# Tuning a nanobody against a DUF982 protein

The nanobody covered a mostly helical surface on a DUF982 domain-containing protein from Rhizobiaceae, where hydrophobic side chains lay alongside an arginine and glutamates. All structures and binding changes described here were computed, not measured.

Target sequence: MLSVIWDNALAILLPGMPRAMEIKDPRNAMFVLAEKWPVTYGRAFQRALAFCAKAIEGKCSPSKARLAFLAAAREANVVVVR

Starting nanobody: QVQLVQSGGGLVQAGGSLRLSCAASVRLSDIYLIGWYRQAPGKQRELVADITDSGKTYYADSGKGRFTISRDNAKNTVYLQMNRLKPEDTAVYYCHALVLDDIPHGAWGQGTQVTVSS

Here is the predicted structure of the unmutated complex.
Amino acid sequence: MLSVIWDNALAILLPGMPRAMEIKDPRNAMFVLAEKWPVTYGRAFQRALAFCAKAIEGKCSPSKARLAFLAAAREANVVVVR
Amino acid sequence: QVQLVQSGGGLVQAGGSLRLSCAASVRLSDIYLIGWYRQAPGKQRELVADITDSGKTYYADSGKGRFTISRDNAKNTVYLQMNRLKPEDTAVYYCHALVLDDIPHGAWGQGTQVTVSS
Repeated sequence: MLSVIWDNALAILLPGMPRAMEIKDPRNAMFVLAEKWPVTYGRAFQRALAFCAKAIEGKCSPSKARLAFLAAAREANVVVVR
Repeated sequence: QVQLVQSGGGLVQAGGSLRLSCAASVRLSDIYLIGWYRQAPGKQRELVADITDSGKTYYADSGKGRFTISRDNAKNTVYLQMNRLKPEDTAVYYCHALVLDDIPHGAWGQGTQVTVSS
């Protein structure tokens, strides 16, 4: 079974949050996009959800989902702390 | 809005088994990812197991080999069978559903206490 864990976790700072949140795999990313994201729309937002879902199913690389998540962060002006 | 009603849980001796249930107010085919988190006192809520609408399962290391997640589409219900329970499994267990419709969102069940006595 292909691994869905990202080699390097991301850290993001959501608006209004006191601390950065670690995002280490597509499952974490989907949870954050659906539960905590500052918007519920946008092309990069929708692509990030789709690629994370594909990665969970083993239908695309975790790296692709990671890049899609970063694009969603840029679109929504979510700070990536790294 | 998706509503999740949990049942099951309770007090059990170490080595015993429990089955948790989570009934959804919508068809399970309309939920992308549904499963269980748990939270022990003083700890953060952690993922235990989940299952996708296509049936792909995930198990956290803490319960791998002992826990089985399954679903009954006719009853719109997901089950977590927990075997060989340990005192370390003591926690409040929460059902969580992730919906990816036009407005992606999550829903939580009310929580159910599982207590494993030594």

Residues are numbered sequentially along each chain, not by an antibody scheme. At the start, the binder's CDR1 loop placed Tyr32 against target Met30 and Ala53. CDR2 met the target's charged Arg27 and Glu57, while CDR3 spread over a patch that included target Met30, Phe31, Glu35 and Phe45.

Each mutant carried substitutions in the nanobody alone. It was made from, and compared with, the reference: the best design so far, initially the starting sequence.

## 1. Asp50→Thr and Tyr58→His

The mutant carrying Asp50→Thr and Tyr58→His in CDR2 was predicted to bind far worse. Both original residues had rested against target Arg27, with Asp50 forming a salt bridge that neutral threonine cannot make. Losing that charge pair was a plausible cause, but the mutant could not be placed reliably on the target, leaving its contacts unknown.

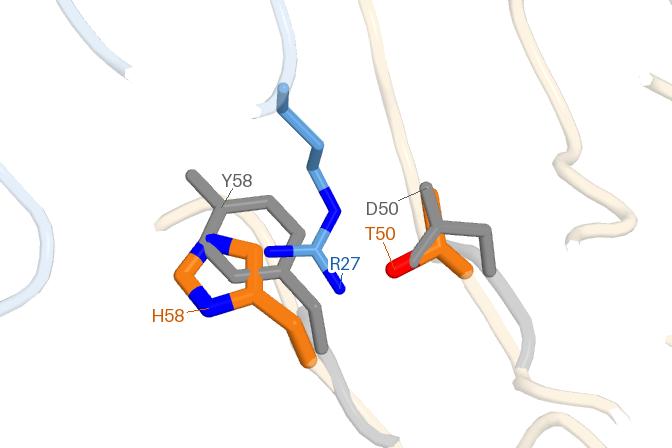
Asp50→Thr and Tyr58→His overlaid on the reference pose near target Arg27, with old side chains gray, new ones orange and target residues blue. The close-ups each come from a single predicted structure, whose polar contacts are dashed; the discussion ignores those that don't recur across predictions.

## 2. Asp50→Tyr and His96→Tyr

Combining Asp50→Tyr with His96→Tyr in CDR3 left the design far behind in the prediction. His96 had leaned on target Phe31 and hydrogen-bonded to target Glu35. No dependable binding geometry emerged. The salt bridge partner for target Arg27 was again gone, and either bulky tyrosine may also have crowded the interface.

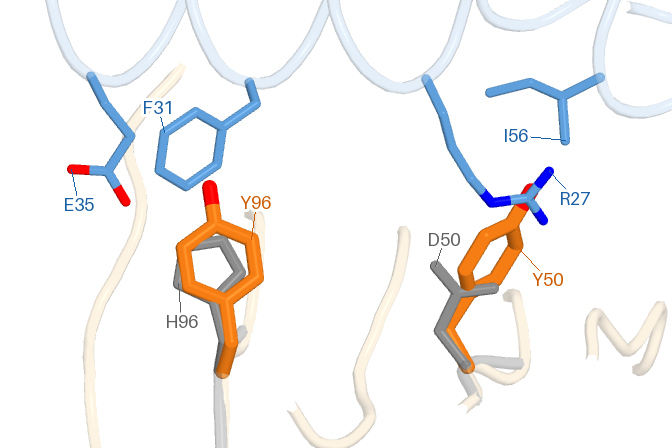
Asp50→Tyr and His96→Tyr overlaid on the reference pose, with target Arg27, Phe31, Glu35 and Ile56.

## 3. Leu33→Phe and Leu98→Met

With Leu33→Phe in CDR1 and Leu98→Met in CDR3, the nanobody underperformed heavily in silico. Leu33 had only grazed target Arg27, whereas Leu98 had sat against target Met30 and Ala34. Both replacements were hydrophobic, suggesting a problem of shape, though the modelled complex was too uncertain to locate it.

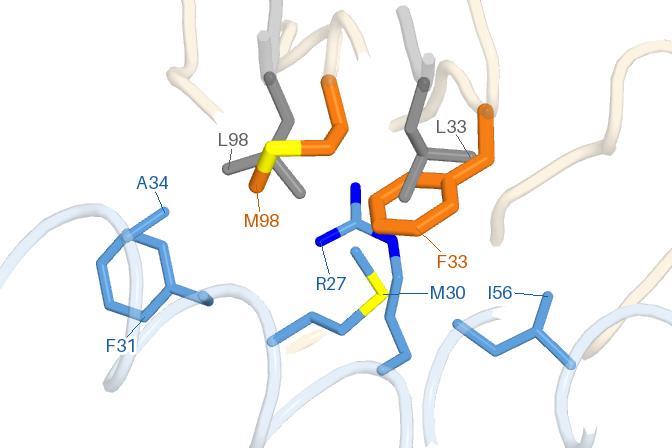
Leu33→Phe and Leu98→Met beside target Arg27, Met30, Phe31, Ala34 and Ile56.

## 4. Ser54→Leu

Ser54→Leu in CDR2 was expected to reduce affinity sharply. The serine had hydrogen-bonded to target Glu57, and the mutant had no trustworthy placement. A larger, wholly nonpolar side chain was probably a poor neighbour for a carboxylate, which favors water or polar partners.

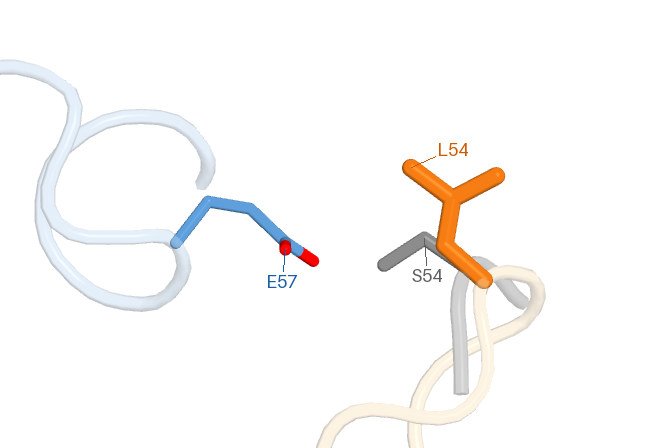
Ser54→Leu overlaid on the reference pose next to target Glu57.

## 5. Tyr32→Phe and His96→Thr

Tyr32→Phe together with His96→Thr came out ahead in the prediction, and this mutant became the reference. Phe32 gave up tyrosine's hydrogen bond to the backbone of target Ala53, but kept its packing against Met30 and Ala53 and extended it to target Ile56 and Glu57.

Thr96 lost histidine's hydrogen bond to target Glu35 and only brushed Phe31, while binder Leu98 traded target Ala34 for Phe31. Broader packing may have outweighed the lost hydrogen bonds, although neither substitution could be credited alone.

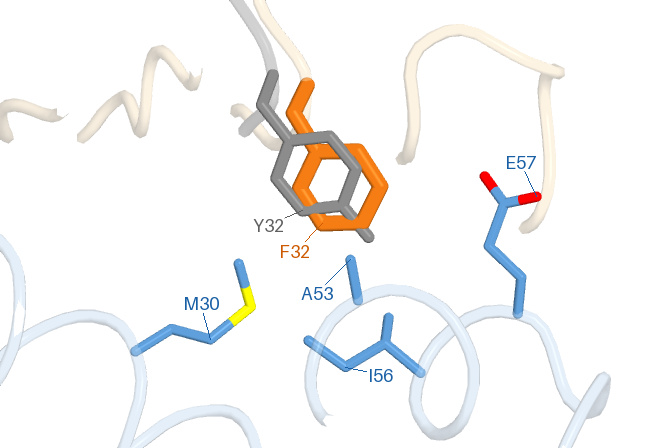
Tyr32→Phe among target Met30, Ala53, Ile56 and Glu57.

## 6. Phe32→Leu and Leu98→Thr

Pairing Phe32→Leu with Leu98→Thr gave a mutant predicted to bind far worse. Both original side chains had covered target Met30, and Leu98 had also reached target Phe31. The new contacts could not be established, but each substitution took hydrophobic surface away from this patch, a likely cost.

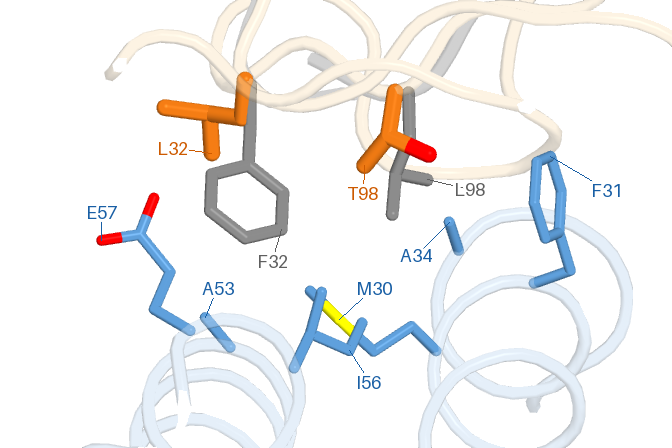
Phe32→Leu and Leu98→Thr overlaid on the reference pose, with target residues including Met30, Phe31, Ala53 and Ile56.

## 7. Lys56→Arg and Ile103→Pro

The mutant with Lys56→Arg in CDR2 and Ile103→Pro in CDR3 outperformed the reference in silico and replaced it. Arg56 kept lysine's packing against target Glu57 and added a hydrogen bond to that residue's backbone. Pro103 settled against target Thr40, whereas Ile103 had held no consistent contact in the outgoing reference. Arginine's versatile hydrogen-bonding group, proline's stiffening of the loop, or both could have helped.

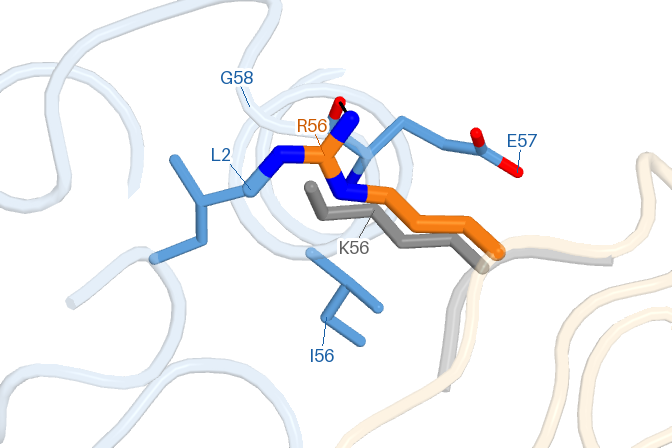
Lys56→Arg near target Leu2, Ile56, Glu57 and Gly58.

## 8. Phe32→Val and Ala107→Lys

Phe32→Val plus Ala107→Lys in CDR3 fell far behind in the prediction. Of the ring's broad contact, valine retained only a faint touch on target Ala53. Lys107, like alanine, hardly reached target Glu35 and gained no salt bridge. Binder Pro104 and Trp108 also lost their packing against target Ala34 and Phe31, respectively, suggesting a wider loosening.

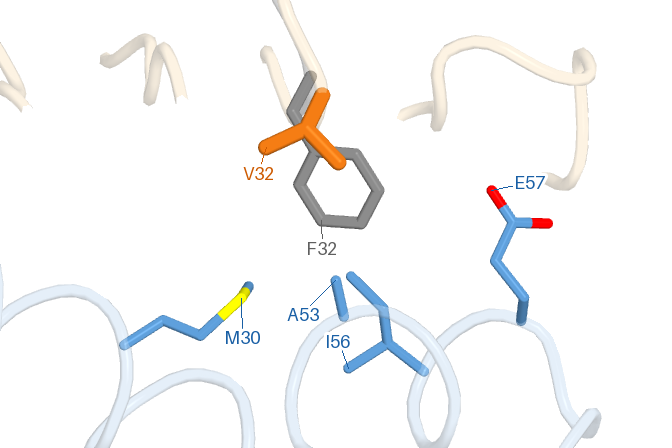
Phe32→Val with target Met30, Ala53, Ile56 and Glu57.

## 9. Thr52→Lys and Tyr58→Phe

The CDR2 substitutions Thr52→Lys and Tyr58→Phe were expected to reduce affinity greatly. Thr52 had nestled against target Glu57 and hydrogen-bonded to it, and Tyr58 had lain against target Arg27. Lysine offered a charge complementary to the glutamate but may have been too long for the space. Without a reliable pose, the cause stayed unresolved.

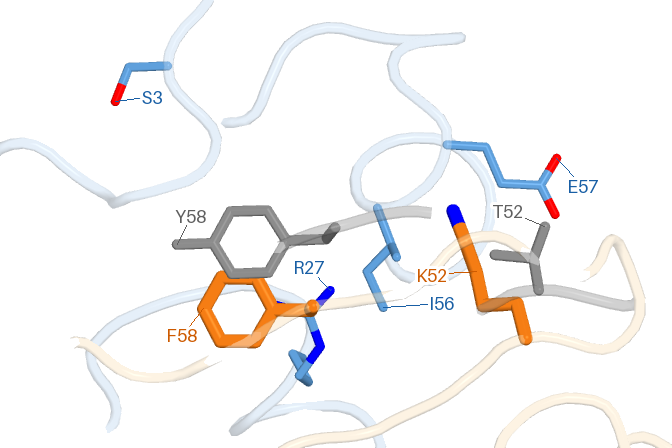
Thr52→Lys and Tyr58→Phe beside target Ser3, Arg27, Ile56 and Glu57.

## 10. Ser54→Asp and Ala97→Gly

With Ser54→Asp and the CDR3 substitution Ala97→Gly, the design underperformed in silico. Aspartate replaced a hydrogen bond to target Glu57 with a nearby negative charge, while position 97 remained at the fringe of target Phe31. Binder Arg56 lost its backbone bond to target Glu57, and binder Thr96 and Trp108 lost packing against target Phe31. Charge repulsion and glycine's flexibility were both possible causes.

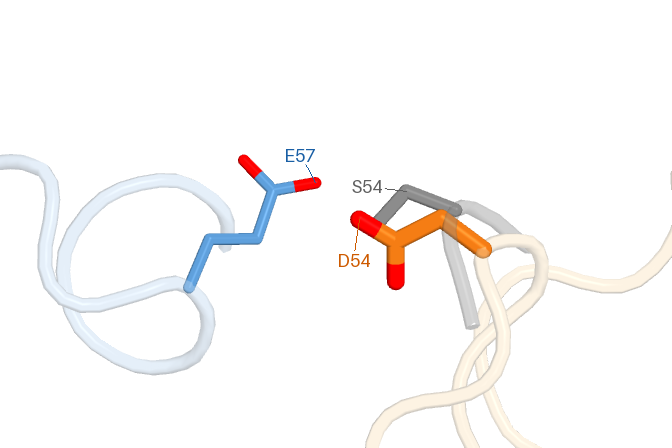
Ser54→Asp next to target Glu57.

## 11. Leu33→Ile

The Leu33→Ile mutant was predicted to bind worse. In this reference, Leu33 lay against target Arg27 and Ile56, but isoleucine kept only Arg27. Packing also disappeared between binder Phe32 and target Glu57, and between binder Trp108 and target Phe31. Moving the side chain's branch closer to the backbone apparently disturbed the fit beyond the substituted site.

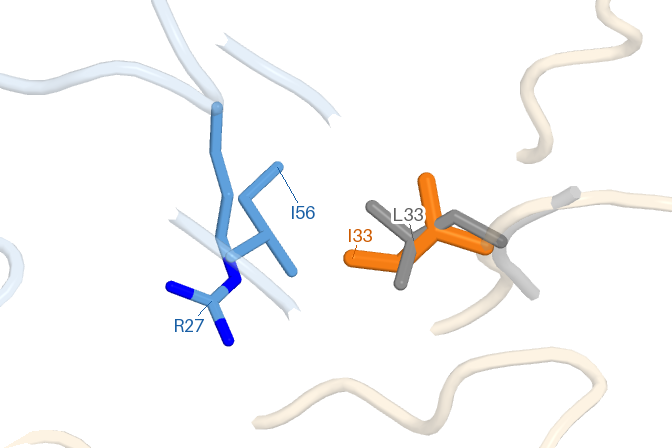
Leu33→Ile with target Arg27 and Ile56.

## 12. Ser54→His

Ser54→His came out about level in the prediction and was not carried forward. Histidine gave up the hydrogen bond and scarcely met target Glu57, while binder Tyr58 gained contact with target Leu2. The serine's bond thus seemed dispensable, at least with this compensation. Unlike leucine or aspartate, histidine offered polarity without negative charge.

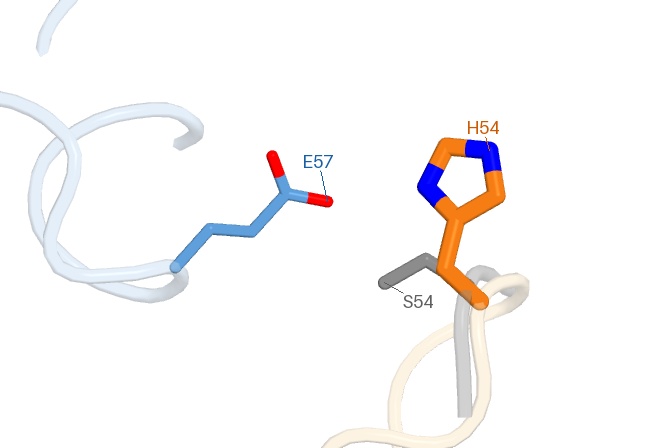
Ser54→His beside target Glu57.

## 13. Phe32→Gln and Leu33→Met

Introducing Phe32→Gln and Leu33→Met made the nanobody underperform by a wide margin in silico. These CDR1 neighbours had shared target Ile56 and together stretched from target Arg27 to Glu57. The mutant found no convincing orientation. Polar, flexible glutamine was probably a poor stand-in for the ring, though methionine may have contributed.

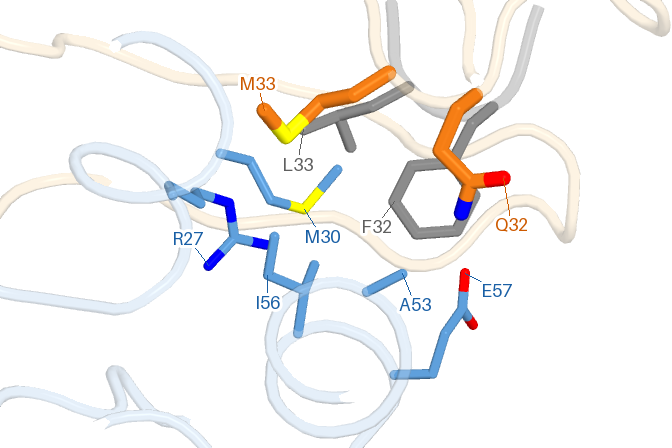
Phe32→Gln and Leu33→Met among target Arg27, Met30, Ala53, Ile56 and Glu57.

## 14. Phe32→Ala

On its own, Phe32→Ala was expected to reduce affinity severely. Alanine made no lasting target contact, and binder Leu47 came away from target Arg27. New packing between binder Thr52 and target Ile56 did not make up the difference. By isolating position 32, this mutant supported the idea that the ring served as an anchor.

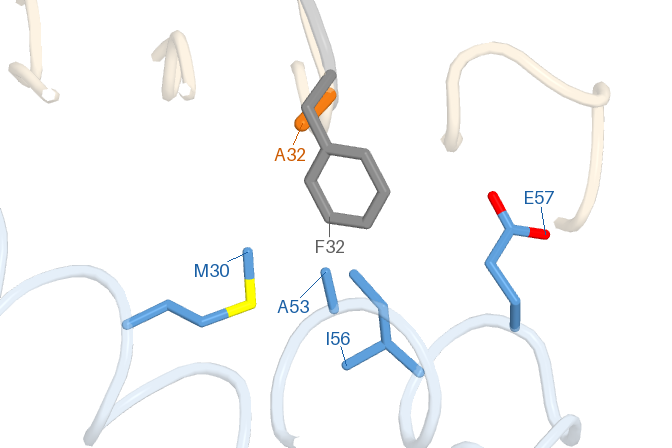
Phe32→Ala with target Met30, Ala53, Ile56 and Glu57.

## 15. Tyr58→His

The Tyr58→His mutant was predicted to bind about as well as the reference, which stayed in place. Histidine preserved the packing against target Arg27 and added target Ser3. This tolerance pointed to Asp50→Thr as the likelier cause of the loss in mutant 1, although the surrounding sequence had since changed.

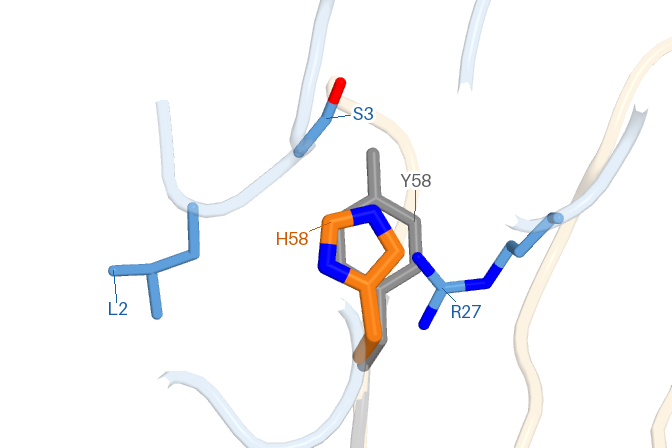
Tyr58→His near target Leu2, Ser3 and Arg27.

## 16. Leu100→Gln

Leu100→Gln in CDR3 came out behind in the prediction. Both side chains rested on target Met30, so the contacts alone did not explain the result. Shielding a polar amide from water against methionine may have carried a cost that leucine avoided.

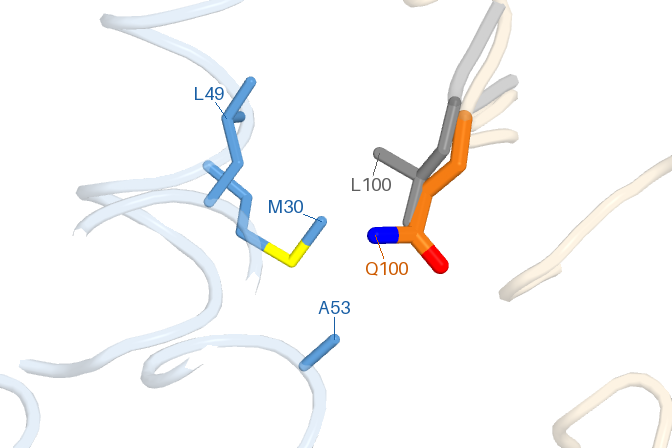
Leu100→Gln beside target Met30, Leu49 and Ala53.

## 17. Leu98→Val

The Leu98→Val mutant underperformed in silico. Valine still met target Met30 and Phe31, leaving no lost contact to account for the decline. Being one carbon smaller, it perhaps filled the space less snugly.

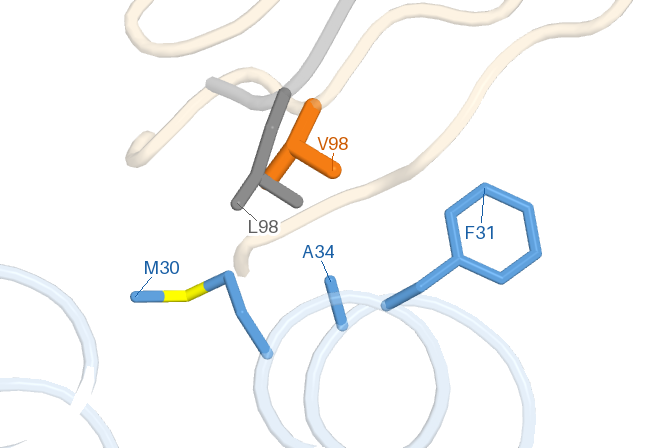
Leu98→Val with target Met30, Phe31 and Ala34.

## 18. Gly106→Ser

Gly106→Ser in CDR3 was expected to enhance affinity, and the mutant became the reference. Glycine had merely skimmed target Phe31, Ala34 and Glu35. Serine fitted against Phe31 and Glu35 and hydrogen-bonded to the latter. A small hydroxyl-bearing side chain seemed well suited to this boundary between an aromatic ring and a carboxylate.

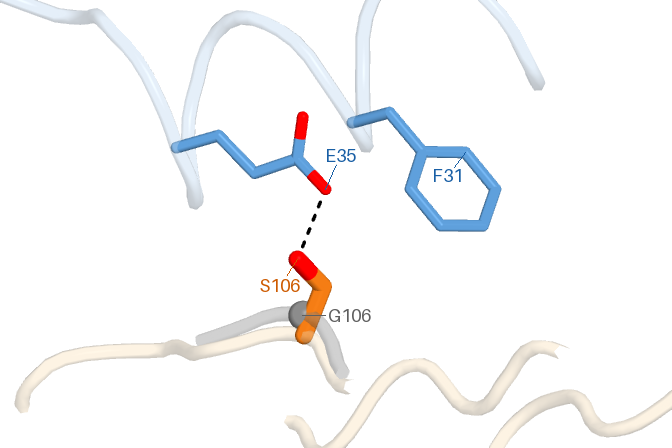
Gly106→Ser next to target Phe31 and Glu35.

## 19. Thr96→His

Thr96→His, restoring the starting residue, gave a mutant predicted to bind worse, so threonine stayed. Thr96 by now lay against target Phe31. Histidine kept that contact and regained its hydrogen bond to target Glu35, and binder Leu98 recovered target Ala34.

However, binder Ser106 lost its packing against target Phe31 and Glu35, and binder Trp108 lost its hydrogen bond to that glutamate. The larger histidine appeared to gain its bond at its neighbours' expense.

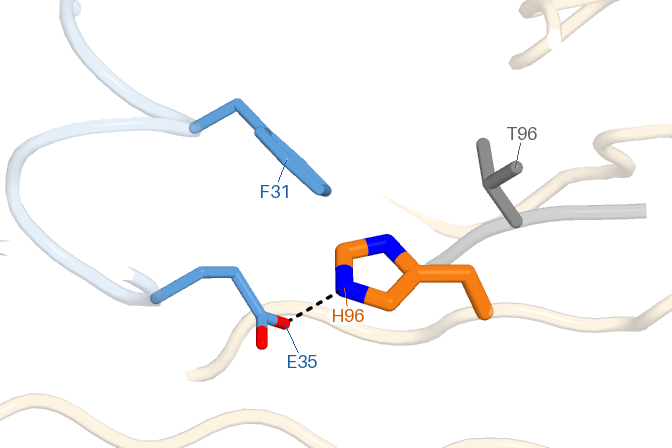
Thr96→His with target Phe31 and Glu35.

## The resulting design

Mutant 18 was the best overall and was predicted to bind far better than the starting nanobody, with moderate confidence in its modelled interface. It carried Tyr32→Phe, Lys56→Arg, His96→Thr, Ile103→Pro and Gly106→Ser.

Final nanobody: QVQLVQSGGGLVQAGGSLRLSCAASVRLSDIFLIGWYRQAPGKQRELVADITDSGRTYYADSGKGRFTISRDNAKNTVYLQMNRLKPEDTAVYYCTALVLDDPPHSAWGQGTQVTVSS

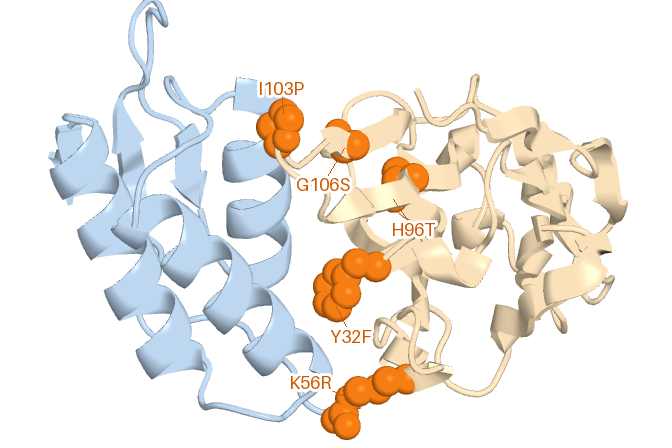
The whole final complex, with the target pale blue, the binder pale orange and side chains that differ from the start as orange spheres.

## What this target wants from a binder

On the hydrophobic patch, the predictions favored an aromatic ring at binder position 32, with phenylalanine spanning target Met30, Ala53, Ile56 and Glu57. They preferred leucines around it: binder Leu33 against target Ile56, and Leu98 and Leu100 against target Met30. Binder Pro103 met target Thr40, and Pro104, never varied, covered target Ala34, Phe45 and Leu49.

Around target Phe31 and Glu35, the favored arrangement was small polar side chains, binder Thr96 and Ser106, alongside framework Trp108. Target Arg27 appeared to call for an acidic partner at binder position 50, with either tyrosine or histidine at 58. Target Glu57 was served by the binder's hydrogen-bond donors Thr52, Ser54 and Arg56, with histidine tolerated at 54.

The predictions argued against shrinking binder positions 32 or 98, changing the branching at 33, making 100 polar, placing leucine at 54, or putting histidine at 96 alongside Ser106. Removing the charge at 50, adding an acid at 54 and placing lysine at 52 also looked unfavorable, though that evidence came only from paired substitutions. Overall, they favored close hydrophobic fit, with hydrogen bonds added where neighbouring contacts could remain intact.